A histidine on a helix of the bacterial circadian clock protein KaiB sits amid aromatic side chains from an antibody Fv, in a site that extends onto neighbouring strands. All structures and binding outcomes here are computed, not measured, and may be mistaken.

Target: MSTIKLRLYIAGRTATAEKAIRNLHRIASELEQRGEELDIEVNDVLERPQLAEDERILAAPLLIKKLPPPVRRIVGDLSEQEKILIGIDLVTDKGSGDEEA

Starting design: VH: QVQLVQSGAEVKKPGASVKVSCKAFGYIDWWSYIHWVRQAPGQGLEWVGWILLFIDLTNYAQKFQGRVTMTRDTSISTAYMELSRLRSDDTAVYYCARSPFFWRPFDIWGQGTMVTVSS VL: DIQMTQSPSSVSASVGDRVTIACRASESVGRYLNWYQQRPGKAPQLLIYAVKNLESGVPSRFSGSGSGTDFTLTINSLQPEDFATYYCQQVRRQSRTFGGGTKLEIK

Structure prediction before any mutation:
């Protein structure tokens, strides 16, 4: 079972960052109900400015799916769960199994 | 370095309530979870629930639903657990513990608070 | 809730021995399994996370292995400070259930 690697980058404690974290919790719960394994981190670029430079973060909140390839980047408060799940569902292209057969 | 420091021991009568505090010293990420775990004398660890320290979201173990309330005061980086309608079998050490976001392990633990429920 | 079963409930061993502690989940927990050490009178401390990863500062004589429902903690060459109670924990579901514990005692 491969792990979905997610990184949420925020810039300080704002209302939008709080919504993003709350919504990420909901999204993660949905993915686990589907049987996915997750590796999720939250990072505040005000505390770790080098991350903003390393990851080329121009807007926050930013969700990056790092694994499995390809890398996907989603900006905003993550409020549109179906759109987020569609973007991350690219990570299950190996996993639907029974459709492939 | 983060340290969790809990309030002192409590002795309560059956039917009363107890409120235990857990203060974070040092920097703690505001998206961290504070969990509460209890351990009856000579027994194992039992998870009570979690609260997101800086976001108003909680989750309680079904066994404690309706009797436990978890709150926080973010101005002093303190989480609270209140357990009502106490019974003798609520006698335990109550720990708070931090986990980073989501399903991460409990990497920082408080020293524990003994709650004794006796007539 | 996921039931976590540890065996044995206690074990007697000598300094220098190798000890293996088993943990079984009632359903698959994948890599969502942690181990904690609790010395007498102390709070638990994180030992191993995600099955096999040592927490910072944990000696290399500790190792974890397993997958799915069956997991082991191994302590090679026991030291005096290793006599404690060990708990596995699943974090696959919102309820974070612990195993019943394994008390490691000096022989």
């Amino acid at each position: 079972m491969s792990t979905i690697k997610l990184r949420l980058y925020i810039a300080g404690r704002t209302a939008t960052a709080e919504k993003a974290i709350r919504n990420l919790h909901r999204i993660a719960s949905e993915l686990e109900q589907r049987g996915e394994e997750l590796d999720i981190e939250v990072n505040d670029v005000l505390e770790r400015p080098q991350l903003a430079e390393d990851e080329r973060i121009l807007a926050a909140p930013l969700l990056i799916k790092k694994l499995p390839p390809p890398v996907r980047r989603i900006v905003g408060d993550l409020s549109e769960q179906e759109k987020i799940l569609i973007g991350i569902d690219l990570v299950t292209d190996k996993g639907s199994g029974d459709e492939e057969a | 370095q983060v340290q969790l420091v809990q309030s002192g021991a409590e002795v309560k009568k059956p039917g009363a309530s107890v409120k235990v505090s857990c203060k974070a010293f040092g920097y703690i990420d505001w998206w961290s979870y504070i969990h509460w775990v209890r351990q009856a004398p000579g027994q194992g660890l039992e998870w009570v629930g979690w609260i997101l320290l800086f976001i108003d979201l909680t989750n309680y173990a079904q066994k404690f639903q309706g009797r436990v309330t978890m709150t926080r005061d973010t101005s002093i980086s303190t989480a609270y657990m209140e357990l009502s309608r106490l019974r003798s079998d609520d006698t335990a050490v109550y720990y708070c513990a931090r986990s980073p976001f989501f399903w991460r392990p409990f990497d920082i633990w408080g020293q524990g608070t003994m709650v004794t429920v006796s007539s | 809730d996921i039931q976590m079963t540890q065996s044995p409930s206690s074990v007697s061993a000598s300094v220098g021995d190798r000890v293996t502690i088993a943990c079984r989940a009632s359903e698959s927990v994948g890599r969502y399994l942690n181990w904690y050490q609790q010395r007498p009178g102390k709070a638990p401390q994180l030992l191993i996370y995600a099955v096999k990863n040592l927490e910072s500062g944990v000696p290399s004589r500790f190792s974890g292995s397993g997958s799915g429902t069956d997991f082991t903690l191994t302590i090679n060459s026991l030291q005096p400070e290793d006599f404690a109670t060990y708990y596995c924990q699943q974090v696959r579901r919102q309820s974070r259930t612990f195993g019943g514990g394994t008390k490691l005692e000096i022989k």

Binder residues are marked HC (heavy chain) or LC (light chain) and numbered sequentially along each; unmarked residues are KaiB's. Each trial modifies the template, the best design so far.

## Trial 1

Q: HC Y33 hydrogen-bonds to H25, HC W103 touches A28 and E32, and LC Y32 bonds to the L38 backbone. What does HC Y33I + HC W103F + LC Y32E do to binding?

A: Predicted binding weakens. Both hydrogen bonds vanish, and the acidic stretch around E37 may repel the new glutamate.

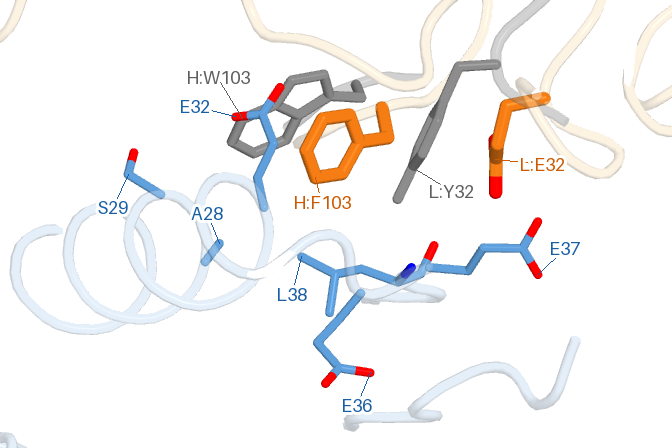
HC W103F and LC Y32E near E32, E37 and L38, with old side chains gray, new ones orange and target residues blue. Dashes in these pictures mark polar contacts in a single prediction; only those that persist from model to model count as bonds in the text.

## Trial 2

Q: Would HC F54Y + HC F102V + LC R31Y outcompete the template? The originals contact R13, H25/A28 and E37, respectively.

A: No, it is predicted to lose. The valine misses A28, while the backbone hydrogen bond with R13 and HC R104's salt bridge to D39 disappear. Any of these losses could contribute.

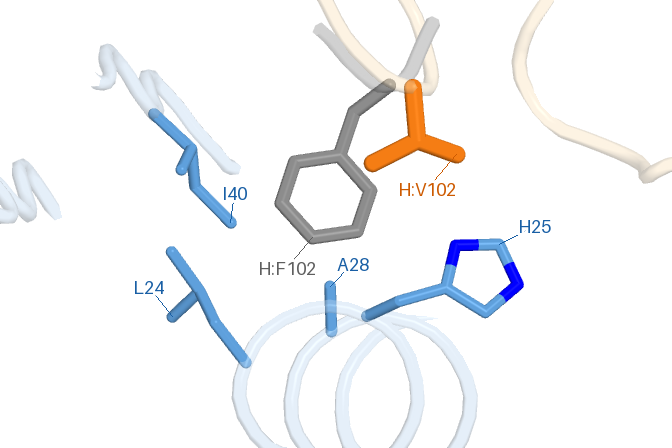
HC F102V beside H25 and A28.

## Trial 3

Q: HC W30 covers I10, R13, A17, E18 and I21; HC Y33 and LC Y32 bond to H25 and L38. What would you anticipate from HC W30S + HC Y33V + LC Y32F?

A: A large predicted decline, with no reliable placement on KaiB. Losing a broad ring and both tyrosine hydroxyls probably removes too much support.

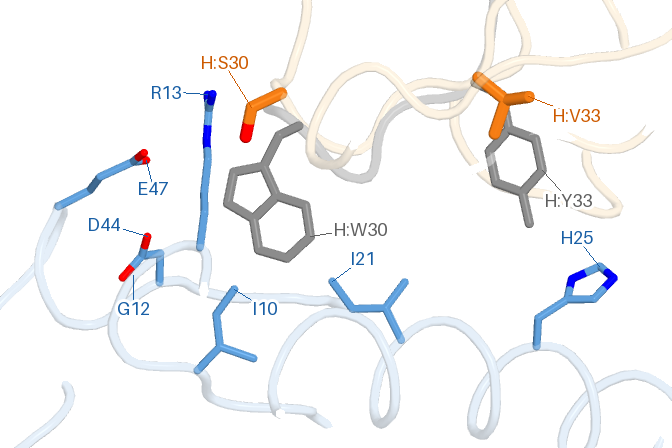
HC W30S and HC Y33V near I10, I21 and H25.

## Trial 4

Q: Imagine HC W30Y + HC F102T + HC F106M, replacing that same tryptophan, a ring against H25 and A28, and a residue without steady contact. How would affinity compare?

A: Predicted affinity is far lower. No trustworthy pose emerges, so contacts cannot explain the drop.

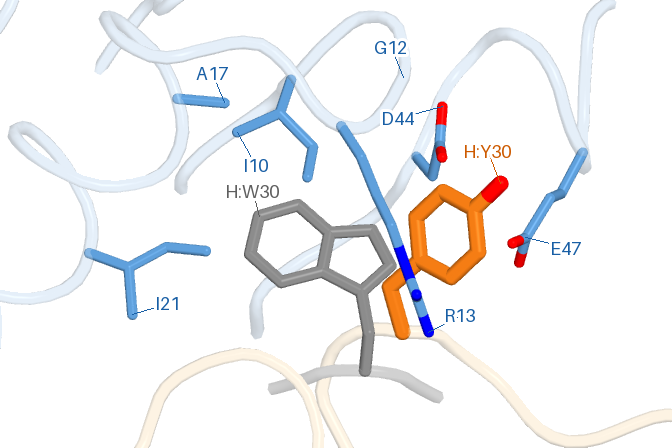
HC W30Y near I10, R13 and I21.

## Trial 5

Q: LC R31 touches E37, LC R92 forms a salt bridge with E32, and LC Q94 grazes H25 and S29. How does LC R31G + LC R92Q + LC Q94S affect binding?

A: Modelled binding weakens. Backbone hydrogen bonds form with E36 and E32, but the salt bridge goes. This acidic edge may prefer positive neighbours.

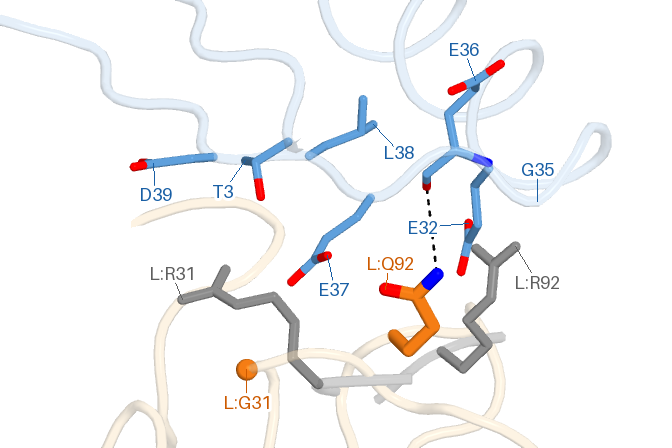
LC R92Q and LC R31G near E32, E36 and E37.

## Trial 6

Q: HC W31 spans I10, I21, V42 and D44; HC W50 meets H25, which LC Q94 brushes. Would HC W31L + HC W50Y + LC Q94F beat the template?

A: No, it is expected to lose. Although LC F94 gains helix contacts, HC L31 retains only I21 and V42, probably covering this hydrophobic patch less fully.

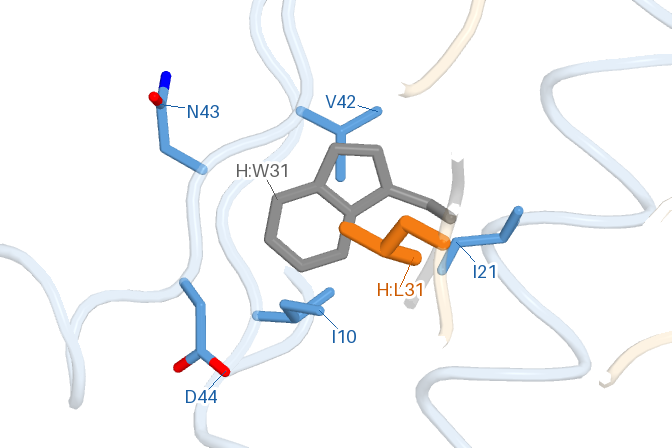
HC W31L near I10, I21 and V42.

## Trial 7

Q: What would you expect from HC Y27K + HC W31M + HC W50T, replacing rings against E47, the hydrophobic patch and H25?

A: A predicted decline. The methionine keeps only V42, and the other replacements make no steady contact, suggesting that aromatic bulk helps.

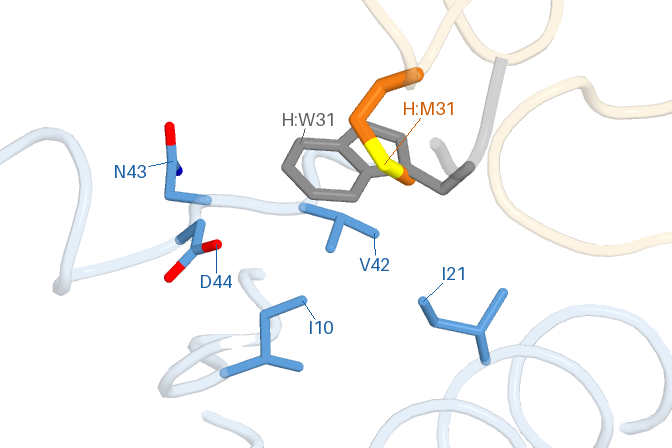
HC W31M near I21 and V42.

## Trial 8

Q: HC W30 and HC F54 both contact R13, and HC I55 rests on I21. With HC W30G + HC F54K + HC I55E, how would affinity compare?

A: Computed affinity is far lower, with no dependable pose. Stripping away a ring and placing charges beside nonpolar surface are likely costs.

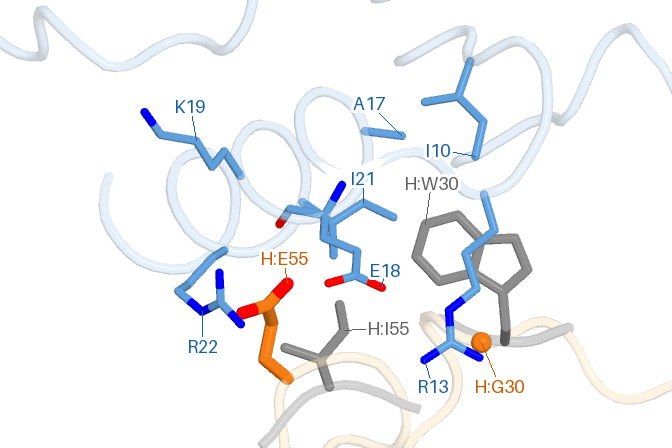
HC W30G and HC I55E near R13 and I21, with the variant laid onto the template's pose.

## Trial 9

Q: HC W31 covers the hydrophobic patch, while LC R31 and LC Y32 touch E37. What consequence does HC W31V + LC R31N + LC Y32H have?

A: Predicted binding weakens. The valine scarcely reaches I21, the asparagine loses contact, and the histidine bonds to E41 instead of L38. Shorter reach may be responsible.

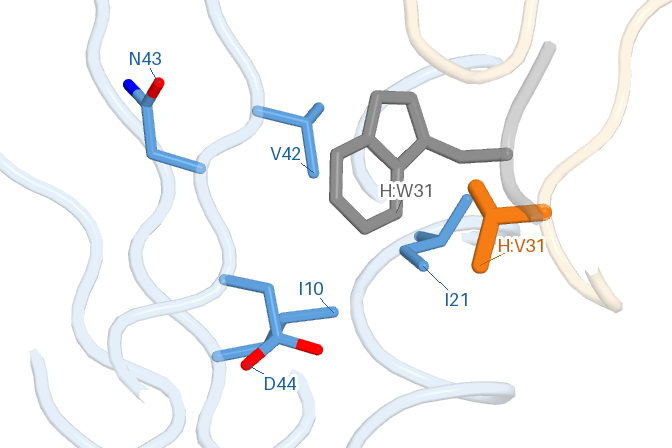
HC W31V near I10, I21 and V42.

## Trial 10

Q: HC W30 spreads across I10, R13 and the helix, HC L57 grazes H25, and HC F102 touches H25 and A28. Would HC W30Y + HC L57D + HC F102K outcompete the template?

A: Yes, it is predicted to win, and becomes the template. HC Y30 keeps I10, R13 and I21, HC K102 hydrogen-bonds to S29, and HC D57 makes no steady contact. Tyrosine apparently preserves enough packing, but its presence in trial 4 too shows that accompanying substitutions matter.

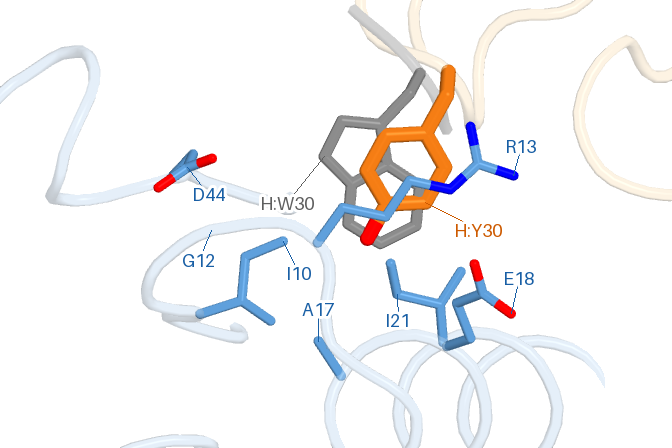
HC W30Y beside I10, R13 and I21.

## Trial 11

Q: HC W31 touches I10, I21 and V42, HC K102 bonds to S29, and HC W103 meets A28, E32 and L38. What would you anticipate from HC W31L + HC K102Y + HC W103M?

A: A predicted decline. The pose shifts, and although HC Y102 packs broadly, the leucine misses I10 and the methionine loses contact. The tryptophans may hold the binder in register.

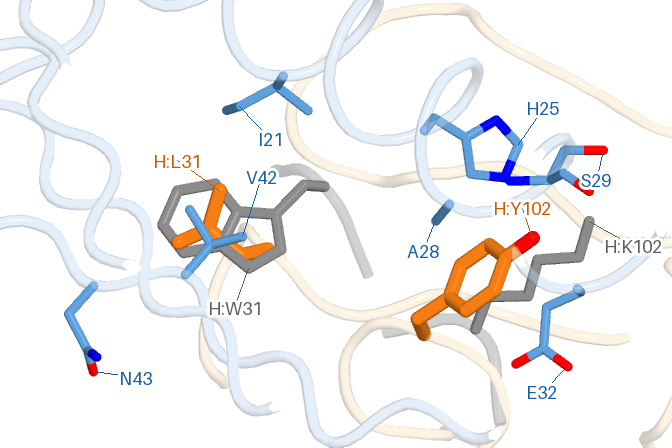
HC W31L and HC K102Y near H25, S29 and V42.

## Trial 12

Q: HC Y27 touches E47, HC L52 touches H25, and HC F101 sits among L24, H25, I40 and V42. How would affinity compare after HC Y27T + HC L52N + HC F101M?

A: Predicted affinity is far lower, and the binder has no convincing placement. Losing the ring between helix and strand may contribute.

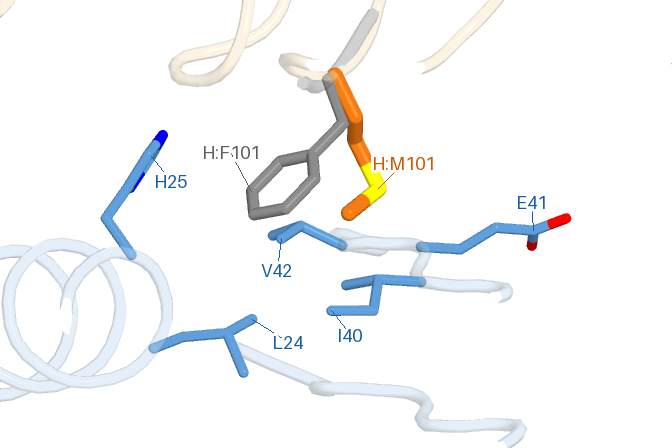
HC F101M near L24, I40 and V42, with the variant laid onto the template's pose.

## Trial 13

Q: HC W31 covers I10, I21 and V42; HC F54 meets E18, I21 and R22; HC W103 meets A28, E32 and L38. What does HC W31F + HC F54K + HC W103L do?

A: Modelled binding weakens. The binder docks differently, with HC F31 moving to L24, H25, A28 and I40. The original rings probably help set its orientation.

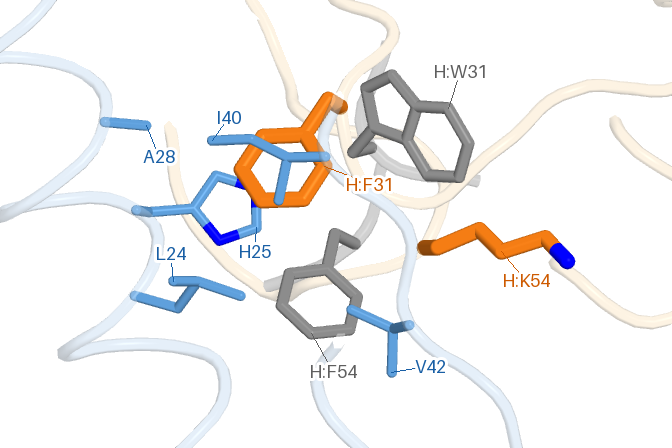
HC W31F and HC F54K with L24, H25 and I40, the old binder laid onto the new pose.

## Trial 14

Q: HC L53 lacks steady contact, HC F101 lies between helix and strand, and LC G30 grazes E37. Would HC L53P + HC F101W + LC G30L outcompete the template?

A: Yes, it is predicted to win, and becomes the template. HC W101 keeps the old contacts and adds I21, LC L30 rests against E37, and the proline stays off the target. Fuller packing is a plausible reason, though no substitution is tested alone.

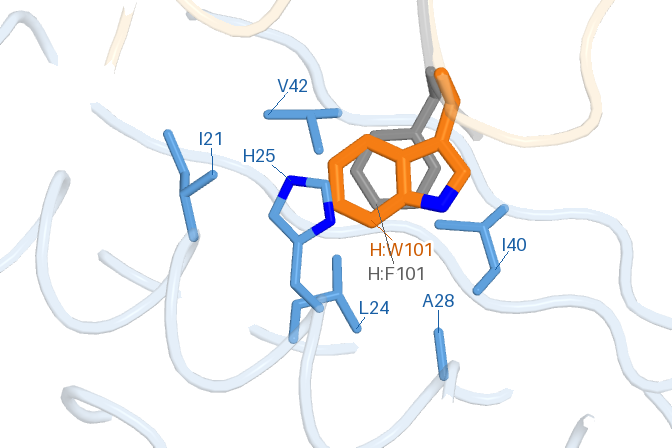
HC F101W among I21, L24, H25, I40 and V42.

## Trial 15

Q: HC I28 has no steady contact, HC W31 covers the hydrophobic patch and N43, and HC W103 meets A28, E32 and L38. What would you expect from HC I28T + HC W31L + HC W103P?

A: A large predicted decline. The binder shifts, the leucine leaves I10 and I21, and the proline only brushes L38. Proline may also distort its loop.

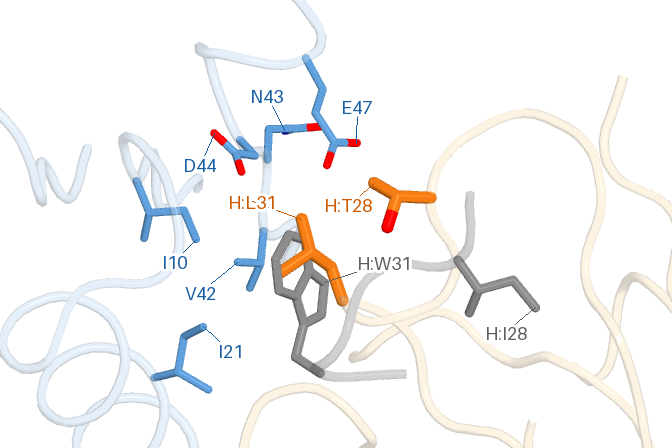
HC W31L and HC I28T near V42, D44 and E47.

## Trial 16

Q: Imagine HC D29F + HC L52Y + LC N53T, where only HC L52 reaches the target, lightly, at H25. How would affinity compare?

A: Computed affinity is far lower. HC Y52 presses on H25, the pose moves, and HC Y30 and HC W31 lose I10. Added bulk may displace the neighbouring loops.

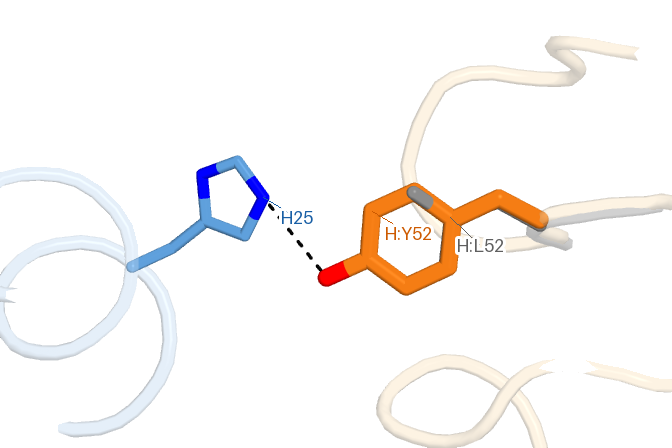
HC L52Y beside H25, with the old binder laid onto the new pose.

## What KaiB wants from a binder

The best design comes from trial 14 and carries HC W30Y + HC L53P + HC L57D + HC F101W + HC F102K + LC G30L. It is predicted to bind far better than the start, with moderate confidence in its interface.

Final design: VH: QVQLVQSGAEVKKPGASVKVSCKAFGYIDYWSYIHWVRQAPGQGLEWVGWILPFIDDTNYAQKFQGRVTMTRDTSISTAYMELSRLRSDDTAVYYCARSPWKWRPFDIWGQGTMVTVSS VL: DIQMTQSPSSVSASVGDRVTIACRASESVLRYLNWYQQRPGKAPQLLIYAVKNLESGVPSRFSGSGSGTDFTLTINSLQPEDFATYYCQQVRRQSRTFGGGTKLEIK

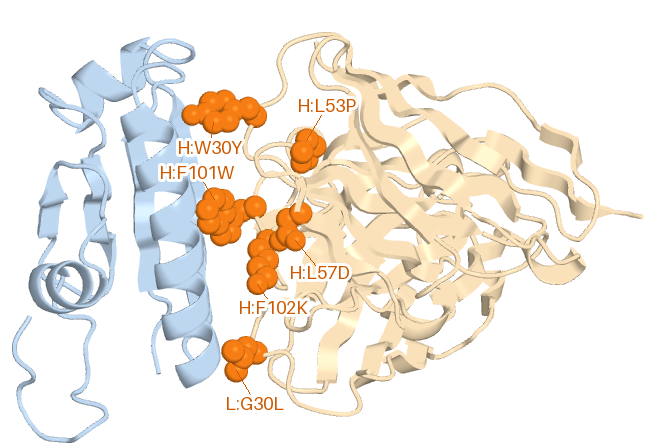
The final complex, with KaiB pale blue, the binder pale orange and substituted side chains as orange spheres.

The predictions favor large aromatics across the helix and strands: HC W31 on I10, I21 and V42, HC W101 between L24 and I40, and HC W103 on A28, E32 and L38. Tyrosine or tryptophan suits HC position 30, supported by HC Y33 at H25 and HC F54 along the helix. At the acidic edge, they favor LC Y32 bonding to the L38 backbone, LC L30 against E37, and arginines at LC 31 and HC 104 pairing with E37 and E41.

Because substitutions always come in groups, these preferences are inferences. The predictions argue against shrinking the central aromatics, putting charges against the hydrophobic patch, adding negative charge near E37, or crowding HC position 52.